# Swaps in a minibinder against 3-oxoacyl-[acyl-carrier-protein] reductase

The target is 3-oxoacyl-[acyl-carrier-protein] reductase from Slackia.

Target sequence: MEFRMADNDLCVQGCAVVTGGARGIGKAVCESLAAAGYNVAVNHSNARSAQVAADLARDLEERFGVSARAFEADVSSFEAAVSLLEGAACALGPVRVLVNNAGITKDGLMMRMKEEDFDRVIAVNLKGTYNCSRAVIPAMVKARRGRIVNMSSVVGVFGNAGQANYAASKAGIIGLTKSLAREVASRNVTVNAIAPGFIETDMTRAMSEKAREAALSRIASKRLGQPEDVANAVAFLASDAAGYITGQVIGVDGGISL

Starting binder: EKITLKELFEDFLEVFEKRVEKAKADGEDLEYVLQEAMNNFSMMLQAVKLQLLEDGDDDEDDLLDEMLEYYEEAYDESEKIIEEHRKR

This is the structural model for those sequences.
């Protein structure tokens, strides 16, 4: 019944770019942002994920009536990140939301850690967040409208033995988040980080009841989080209602103790 | 009856093998599947170690050593799977 002027509608929606958007938390984030009315760029890092990402994009269009499209880009490449953000803007409208979710792990004890495993984790998780943010910031600042949500981890906040490279990358994202937030706040752009705790996967569902109960013993709410728990926080931070929230690190962890 | 680190490792290996077989059969991104599995295992190992430490019967250095030995064993298997996959 209610309607908006066509010119105003074309300027309001725009698109959301979700790096690592084809699976897990990234998939749930894509679904929540599509449900909120954003066109969605589903990023995947390699050709092996192309079909899964394309299938998700079609599903988002069918379920939510938005435009969606898969984009292959290794975010550790600055040039690939620029092409991703430019391509998304061209195909789906101005980028209003960037979710930096792409990430990898290559755990190991410091005394045995290979330099290339350290470098690769930093390149994807931390530099990839920088690359995509750098690519989108000029347009968001010029438009005086934008939301950047960076995926950190409880490991980046607390640390974990055997994960020094991952922890460093996720802690570095927190520093990047706070610094960038201060630079762009006056231009109506917010930058926040989410630190997920223990989120359920097909692996955790298949583990024994004893193993699951041990994990639950560390979580105050006595359940594993779901990808949707994280996605709901992302969608809120992306919304107009969150315009005064910037430079924050928000745990989505059920009160986990590590 | 609380789970031991050894029991967790054995449980993980069984689930891990099934998940890898499914990923190969379905043409999934094997690298992603392996990374997800290793991250889950790392977090479960930490949870079990902390639970056992709260009981007060075990030495923290011994539990840490045991935890990391199981993690490295799983990690080595994961890397072997990736290397064999890339050769095909």
């Amino acid at each position: 019944m209610e309607f908006r002027m066509a010119d105003n509608d074309l300027c309001v929606q725009g698109c959301a770019v979700v790096t690592g958007g084809a699976r897990g938390i990234g998939k749930a984030v894509c679904e929540s942002l599509a449900a909120a009315g954003y066109n969605v760029a589903v990023n995947h890092s390699n050709a092996r994920s192309a079909q899964v990402a394309a299938d998700l994009a079609r599903d988002l269009e069918e379920r939510f009536g938005v435009s969606a499209r898969a984009f292959e880009a290794d975010v550790s490449s600055f040039e690939a990140a620029v092409s991703l953000l430019e391509g998304a803007a061209c195909a789906l409208g101005p980028v209003r939301v960037l979710v930096n979710n792409a990430g990898i792990t290559k755990d190991g004890l410091m005394m045995r850690m290979k330099e290339e495993d350290f470098d690769r984790v930093i390149a994807v998780n931390l530099k990839g967040t920088y690359n995509c943010s750098r690519a989108v910031i000029p347009a968001m600042v010029k438009a005086r409208r934008g939301r950047i949500v960076n995926m950190s981890s409880v490991v980046g906040v607390f640390g974990n033995a055997g994960q020094a490279n991952y922890a460093a990358s996720k802690a570095g994202i927190i520093g990047l988040t706070k610094s960038l937030a201060r630079e762009v706040a006056s231009r109506n752009v917010t930058v926040n980080a989410i630190a997920p705790g223990f989120i359920e996967t097909d692996m955790t569902r298949a583990m024994s009841e004893k193993a699951r109960e041990a994990a639950l013993s560390r979580i105050a709410s006595k359940r594993l989080g779901q990808p949707e728990d994280v996605a709901n926080a992302v969608a809120f931070l992306a919304s107009d209602a969150a315009g005064y929230i910037t430079g924050q690190v928000i745990g989505v962890d059920g009160g986990i103790s590590l | 009856e609380k789970i031991t680190l050894k029991e967790l490792f054995e449980d993980f290996l069984e689930v891990f093998e099934k998940r890898v077989e499914k990923a190969k059969a379905d043409g999934e991104d094997l690298e992603y599947v392996l990374q997800e599995a290793m991250n889950n295992f790392s977090m479960m190992l930490q949870a079990v170690k902390l639970q056992l430490l709260e009981d007060g019967d075990d030495d923290e250095d011994d539990l840490l050593d045991e935890m990391l030995e199981y993690y490295e064993e799983a990690y080595d298997e994961s890397e072997k799977i990736i290397e064999e996959h890339r050769k095909r």

Every structure and effect described here comes from computer prediction of the interface, not from measurement.

## Round 1: D11E, S42F, D59P

Are the binder swaps D11E, S42F and D59P likely to hurt the interaction? No, predicted binding stays about the same, and the starting design remains the current lead.

On helix 1, the longer Glu11 keeps aspartate's hydrogen bonds to target Ser208. On helix 2, Phe42 trades serine's hydrogen bond to target Asn160 for packing against target Asp107, Gly162 and Gln163, perhaps an even exchange. Loop position 59 has no lasting target contact either way.

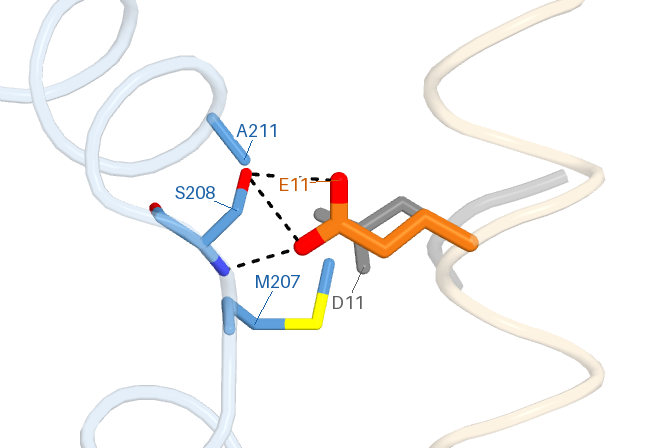
D11E beside target Met207, Ser208 and Ala211, with the old side chain gray, the new one orange and target residues blue. The close-ups each come from a single predicted structure, whose polar contacts are dashed; some don't hold up in repeat predictions, and the text doesn't count them.

## Round 2: K2Y, Y71L

Is K2Y with Y71L affinity-enhancing, affinity-reducing or affinity-neutral? Affinity-enhancing, by prediction, so this variant becomes the current lead.

On helix 3, Tyr71 hydrogen-bonds to target Asp107, whereas Leu71 only grazes target Gly162. Loop position 2 loses a faint contact with target Lys210. These losses do not explain the gain. Elsewhere, two salt bridges disappear, but binder Leu8 and Phe16 settle against target Ala211 and Met203, so better hydrophobic packing may contribute.

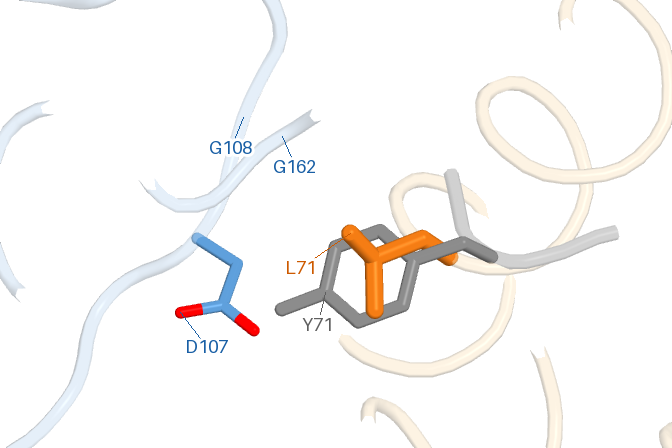
Y71L near target Asp107, Gly108 and Gly162.

## Round 3: N39H, M44A

Before ordering the N39H, M44A variant, should I expect it to bind better or worse than the current lead? Worse; predicted binding drops, and neither swap is kept.

Both sit on helix 2. Where Asn39 rests on target Thr105, His39 hydrogen-bonds to target Gln163 and meets Tyr166. Binder Met44 spans target Phe198, Thr204 and Met207, but alanine reaches only Phe198. Shrinking a side chain in this largely nonpolar patch plausibly outweighs the histidine's new contacts.

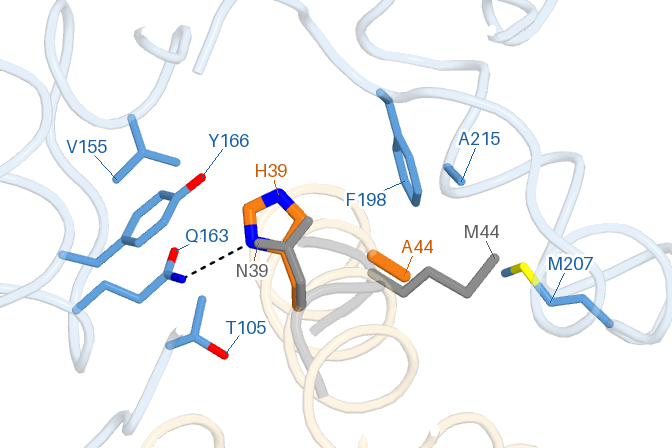
M44A and N39H among target Thr105, Gln163, Tyr166, Phe198 and Met207.

## Round 4: Y32L, N40E

How does the Y32L, N40E variant bind compared with the current lead? It is predicted to bind about as well, and the lead stands.

On helix 2, Leu32 lies against target Arg23 as tyrosine does. Glu40 preserves the hydrogen bond to target Thr201 while its packing shifts from target Thr204 to Phe198 and Thr201. Both replacements appear to do much the same job as the originals.

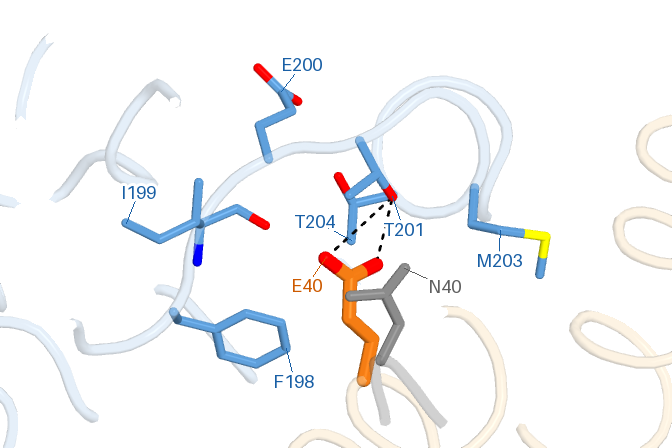
N40E beside target Phe198, Thr201 and Thr204.

## Round 5: E1W, Q35L, Y75N

Is the E1W, Q35L, Y75N variant likely to gain or lose affinity? It is predicted to lose a great deal and is discarded.

At the binder's N-terminus, Trp1 loses a backbone hydrogen bond to target Lys210. Leu35 on helix 2 still touches target Ile104, while position 75 on helix 3 moves from target Lys106 to bond with Asp107's backbone. Binder Phe16 and Met44 also lose contact with target Met203 and Thr204, respectively. Looser packing may matter, but no single swap can be blamed.

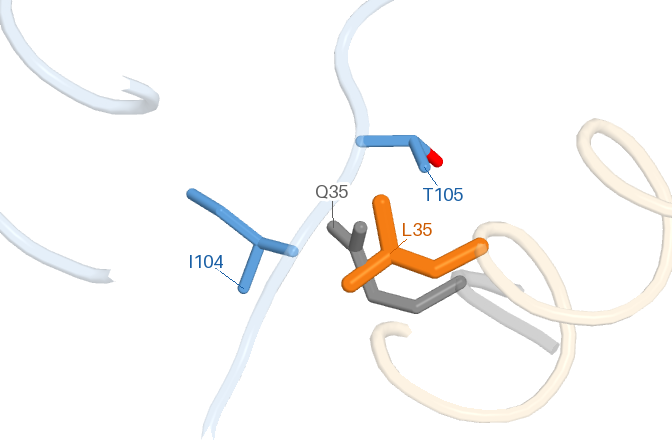
Q35L beside target Ile104 and Thr105.

## Round 6: D11E, Q35E

Could D11E with Q35E hurt the interaction? Probably not; modelled binding is about the same, and the current lead stays.

Glu11 again preserves the contacts with target Met207 and Ser208. Glu35, similar in shape to glutamine, stays against target Ile104 and adds a backbone hydrogen bond to Thr105. Small losses elsewhere, including binder Leu8's contact with target Ala211, may offset that bond.

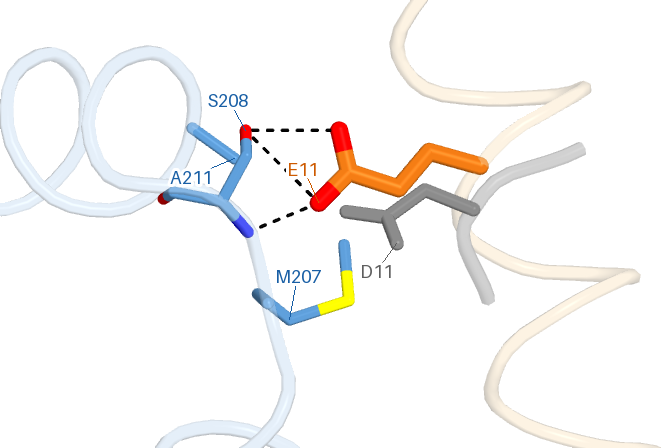
D11E with target Met207, Ser208 and Ala211.

## Round 7: N39H, Y75K

How would you categorise the effect of N39H with Y75K on affinity? It is computed to be affinity-enhancing, and both swaps enter the current lead.

His39 keeps asparagine's contact with target Thr105, adds packing against Tyr166 and hydrogen-bonds to Gln163. A polar ring seems well suited to these aromatic and polar neighbours. Lys75 exchanges tyrosine's contact with target Lys106 for a hydrogen bond to Asp107's backbone. Neither swap is isolated, but histidine's presence here points to M44A as the likelier problem in round 3.

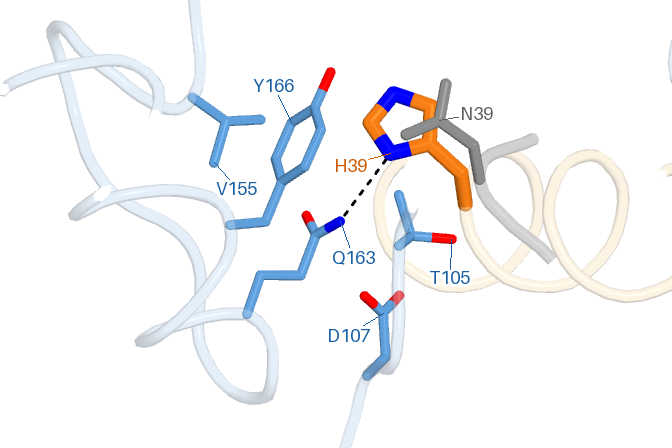
N39H among target Thr105, Gln163 and Tyr166.

## Round 8: F9H, N40D

If I order the F9H, N40D variant, will it bind better or worse than the current lead? Neither; the prediction is about the same, so the lead is unchanged.

Position 9 on helix 1 has no persistent target contact before or after. Asp40 retains asparagine's hydrogen bond to target Thr201 and contact with Thr204, and also touches Phe198. As in round 4, an acid seems tolerated here while that bond survives.

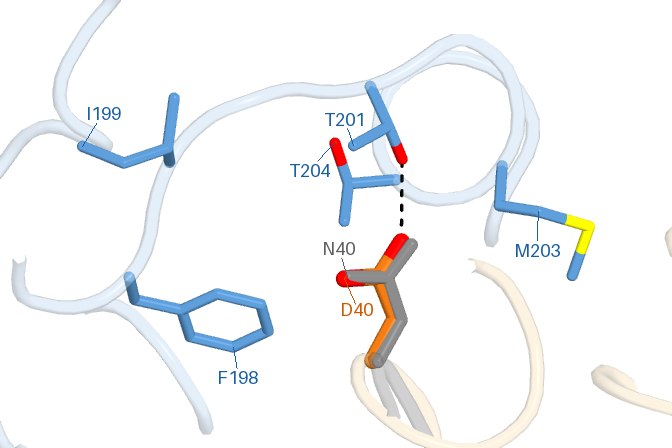
N40D beside target Phe198, Thr201 and Thr204.

## Round 9: E1G, M67R, L68Y

How does binding with E1G, M67R and L68Y compare with the current lead? It is predicted to be far weaker, and the swaps are dropped.

Position 1 only brushes the target in either form. On helix 3, Arg67 loses methionine's faint contact with target Ala161, and Tyr68 meets target Leu109 as leucine does. These small changes hardly explain the drop. Added charge or bulk may shift the binder, since its Leu8 leaves target Ala211 and its Asn40 and Met44 leave target Thr204.

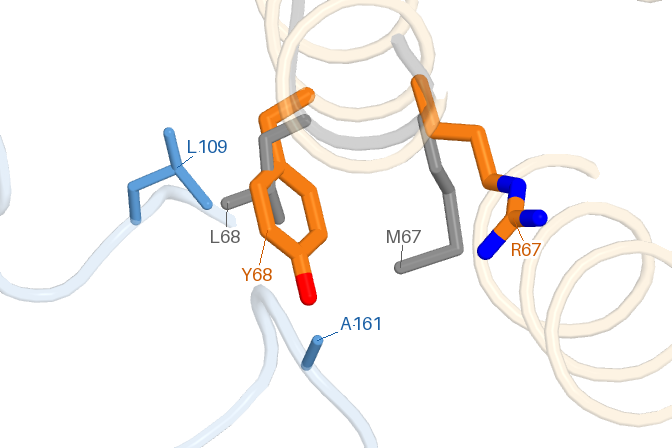
L68Y and M67R near target Leu109 and Ala161.

## Round 10: N40D, M67R

Would you expect N40D with M67R to gain or lose affinity? The pair is predicted to lose affinity, so the current lead holds.

Asp40 keeps the contacts with target Thr201 and Thr204. Arg67 now hydrogen-bonds to target Asn160 and the backbone of Ala161. Because N40D appears harmless in round 8, arginine is the likelier cause. The contacts show no loss, but drawing a charge out of water may cost more than the new bonds repay.

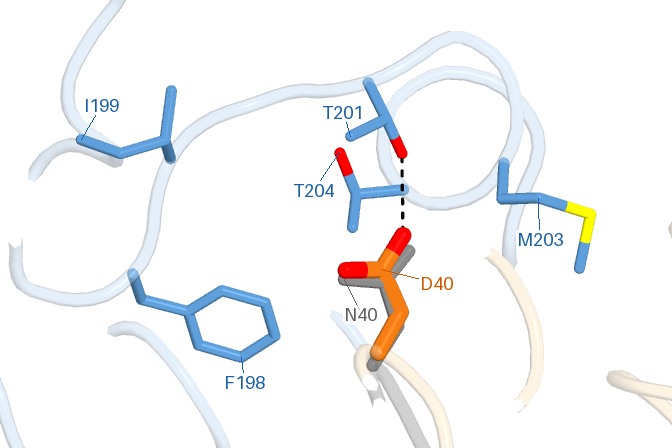
N40D with target Thr201, Met203 and Thr204.

## Round 11: E7R, V15W, L71Q

Are E7R, V15W and L71Q likely to harm the interaction? Yes, predicted binding falls sharply, and none is carried forward.

Position 7 on helix 1 holds no stable target contact in either design, and Gln71 replaces packing against target Gly162 with a bond to its backbone. On helix 1, Trp15 keeps valine's contacts with target Met203, Ala206 and Met207 and adds Asp202. Its large ring may displace the helix: binder Leu8 leaves target Ala211, and binder Asp11 loses its bond to target Ser208's backbone.

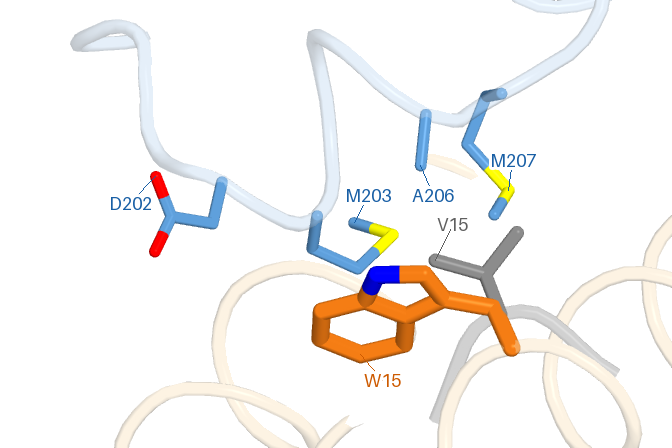
V15W against target Asp202, Met203, Ala206 and Met207.

## Round 12: I3E, M44V, Q46S

Do I3E, M44V and Q46S together enhance affinity, reduce it or leave it alone? They are predicted to reduce it, and the current lead remains.

In the N-terminal loop, charged Glu3 gives up isoleucine's packing against target Lys210 and Ala211. Val44 touches target Phe198 and Ala211 but no longer Thr204 or Met207. On helix 2, Ser46 bonds to target Asn160, where glutamine reaches target Leu258's backbone. Lost hydrophobic contact is a plausible cause, echoing round 3.

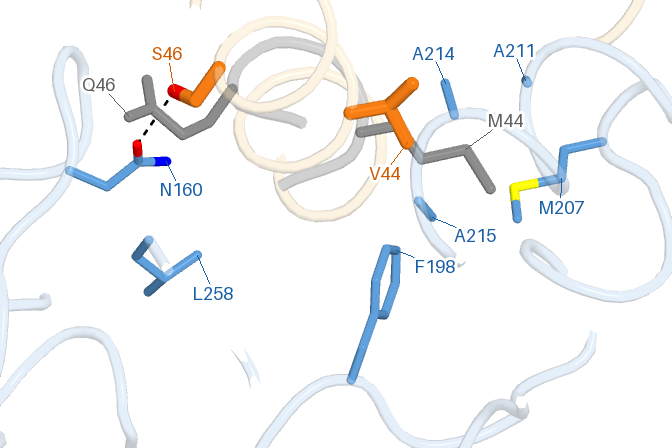
M44V and Q46S among target Asn160, Phe198, Met207, Ala211 and Leu258.

## Round 13: L8F, D11E, F41Y

I am considering the L8F, D11E, F41Y variant: does it bind better or worse than the current lead? Better; predicted binding improves, and it takes the lead.

On helix 1, Phe8 keeps leucine's contact with target Ala211 and reaches Met207, a good partner for an aromatic ring. Glu11 leaves target Met207 but retains both bonds to Ser208. Position 41 on helix 2 has no lasting contact either way. D11E appears in two neutral variants, so Phe8 is a plausible contributor, though an indirect effect of Tyr41 remains possible.

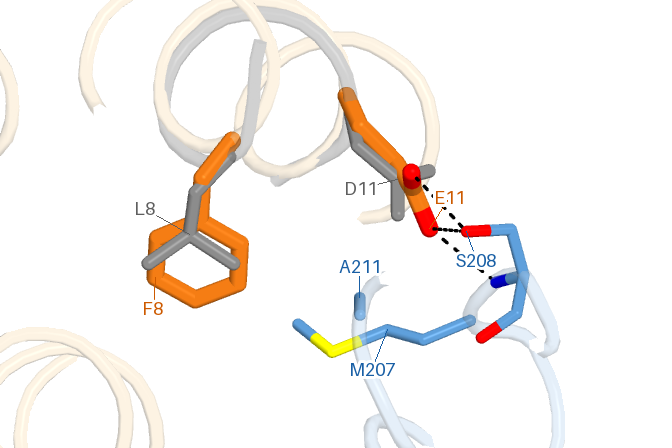
D11E and L8F beside target Met207, Ser208 and Ala211.

## Round 14: E11K, Q35E, A37W

How does the E11K, Q35E, A37W variant bind relative to the current lead? More weakly, by prediction, so it is set aside.

Lys11 touches target Met207 but cannot accept hydrogen bonds, and both bonds to target Ser208 vanish. Glu35 leaves target Ile104 and gains a salt bridge to Lys106. On helix 2, Trp37 keeps alanine's contact with target Met203 and bonds to Asp202, while binder Val15, Phe16 and Arg19 all lose that methionine. The missing bonds, crowding by tryptophan or both could explain the result.

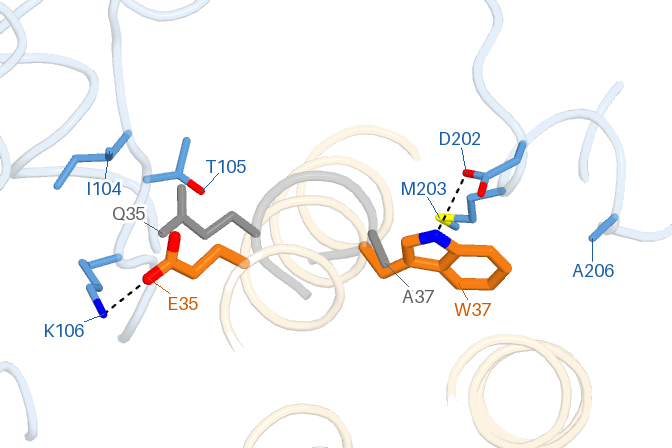
Q35E and A37W near target Ile104, Thr105, Lys106, Asp202 and Met203.

## The resulting design

The best design comes from round 13 and carries K2Y, L8F, D11E, N39H, F41Y, Y71L and Y75K. It is predicted to bind far better than the start, with a confidently modelled interface.

Final binder: EYITLKEFFEEFLEVFEKRVEKAKADGEDLEYVLQEAMHNYSMMLQAVKLQLLEDGDDDEDDLLDEMLEYLEEAKDESEKIIEEHRKR

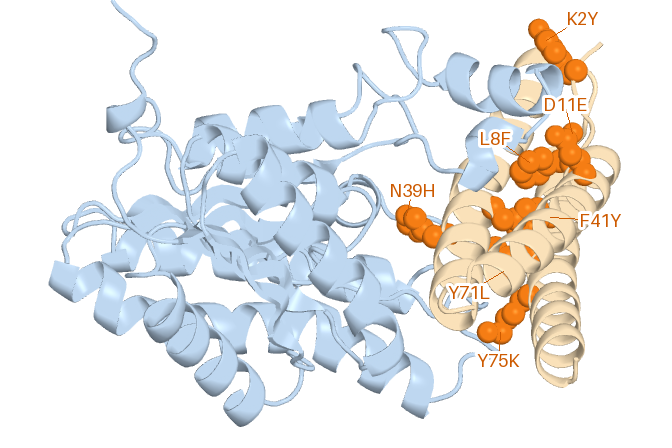
The whole final complex, with the target pale blue, the binder pale orange and side chains that differ from the start as orange spheres.

## What this target wants

The predictions favor hydrophobic cover over target Phe198, Met203, Met207 and Ala211, supplied by binder Ile3, Phe8, Phe12, Val15, Phe16, Met43 and a long Met44. They also favor hydrogen-bonding side chains: Asp or Glu at binder position 11 for target Ser208, and Asn, Asp or Glu at 40 for target Thr201. Binder His39, facing target Gln163 and Tyr166, does well paired with Lys75, as does binder Leu71 paired with Tyr2.

Although the swaps are only tested in groups, the predictions argue against shortening binder Met44, charging positions 3 or 67, placing lysine at 11, or putting tryptophan at 15 or 37. Overall, they favor preserving the fit along target Met203 to Ala211 over adding contacts at its expense.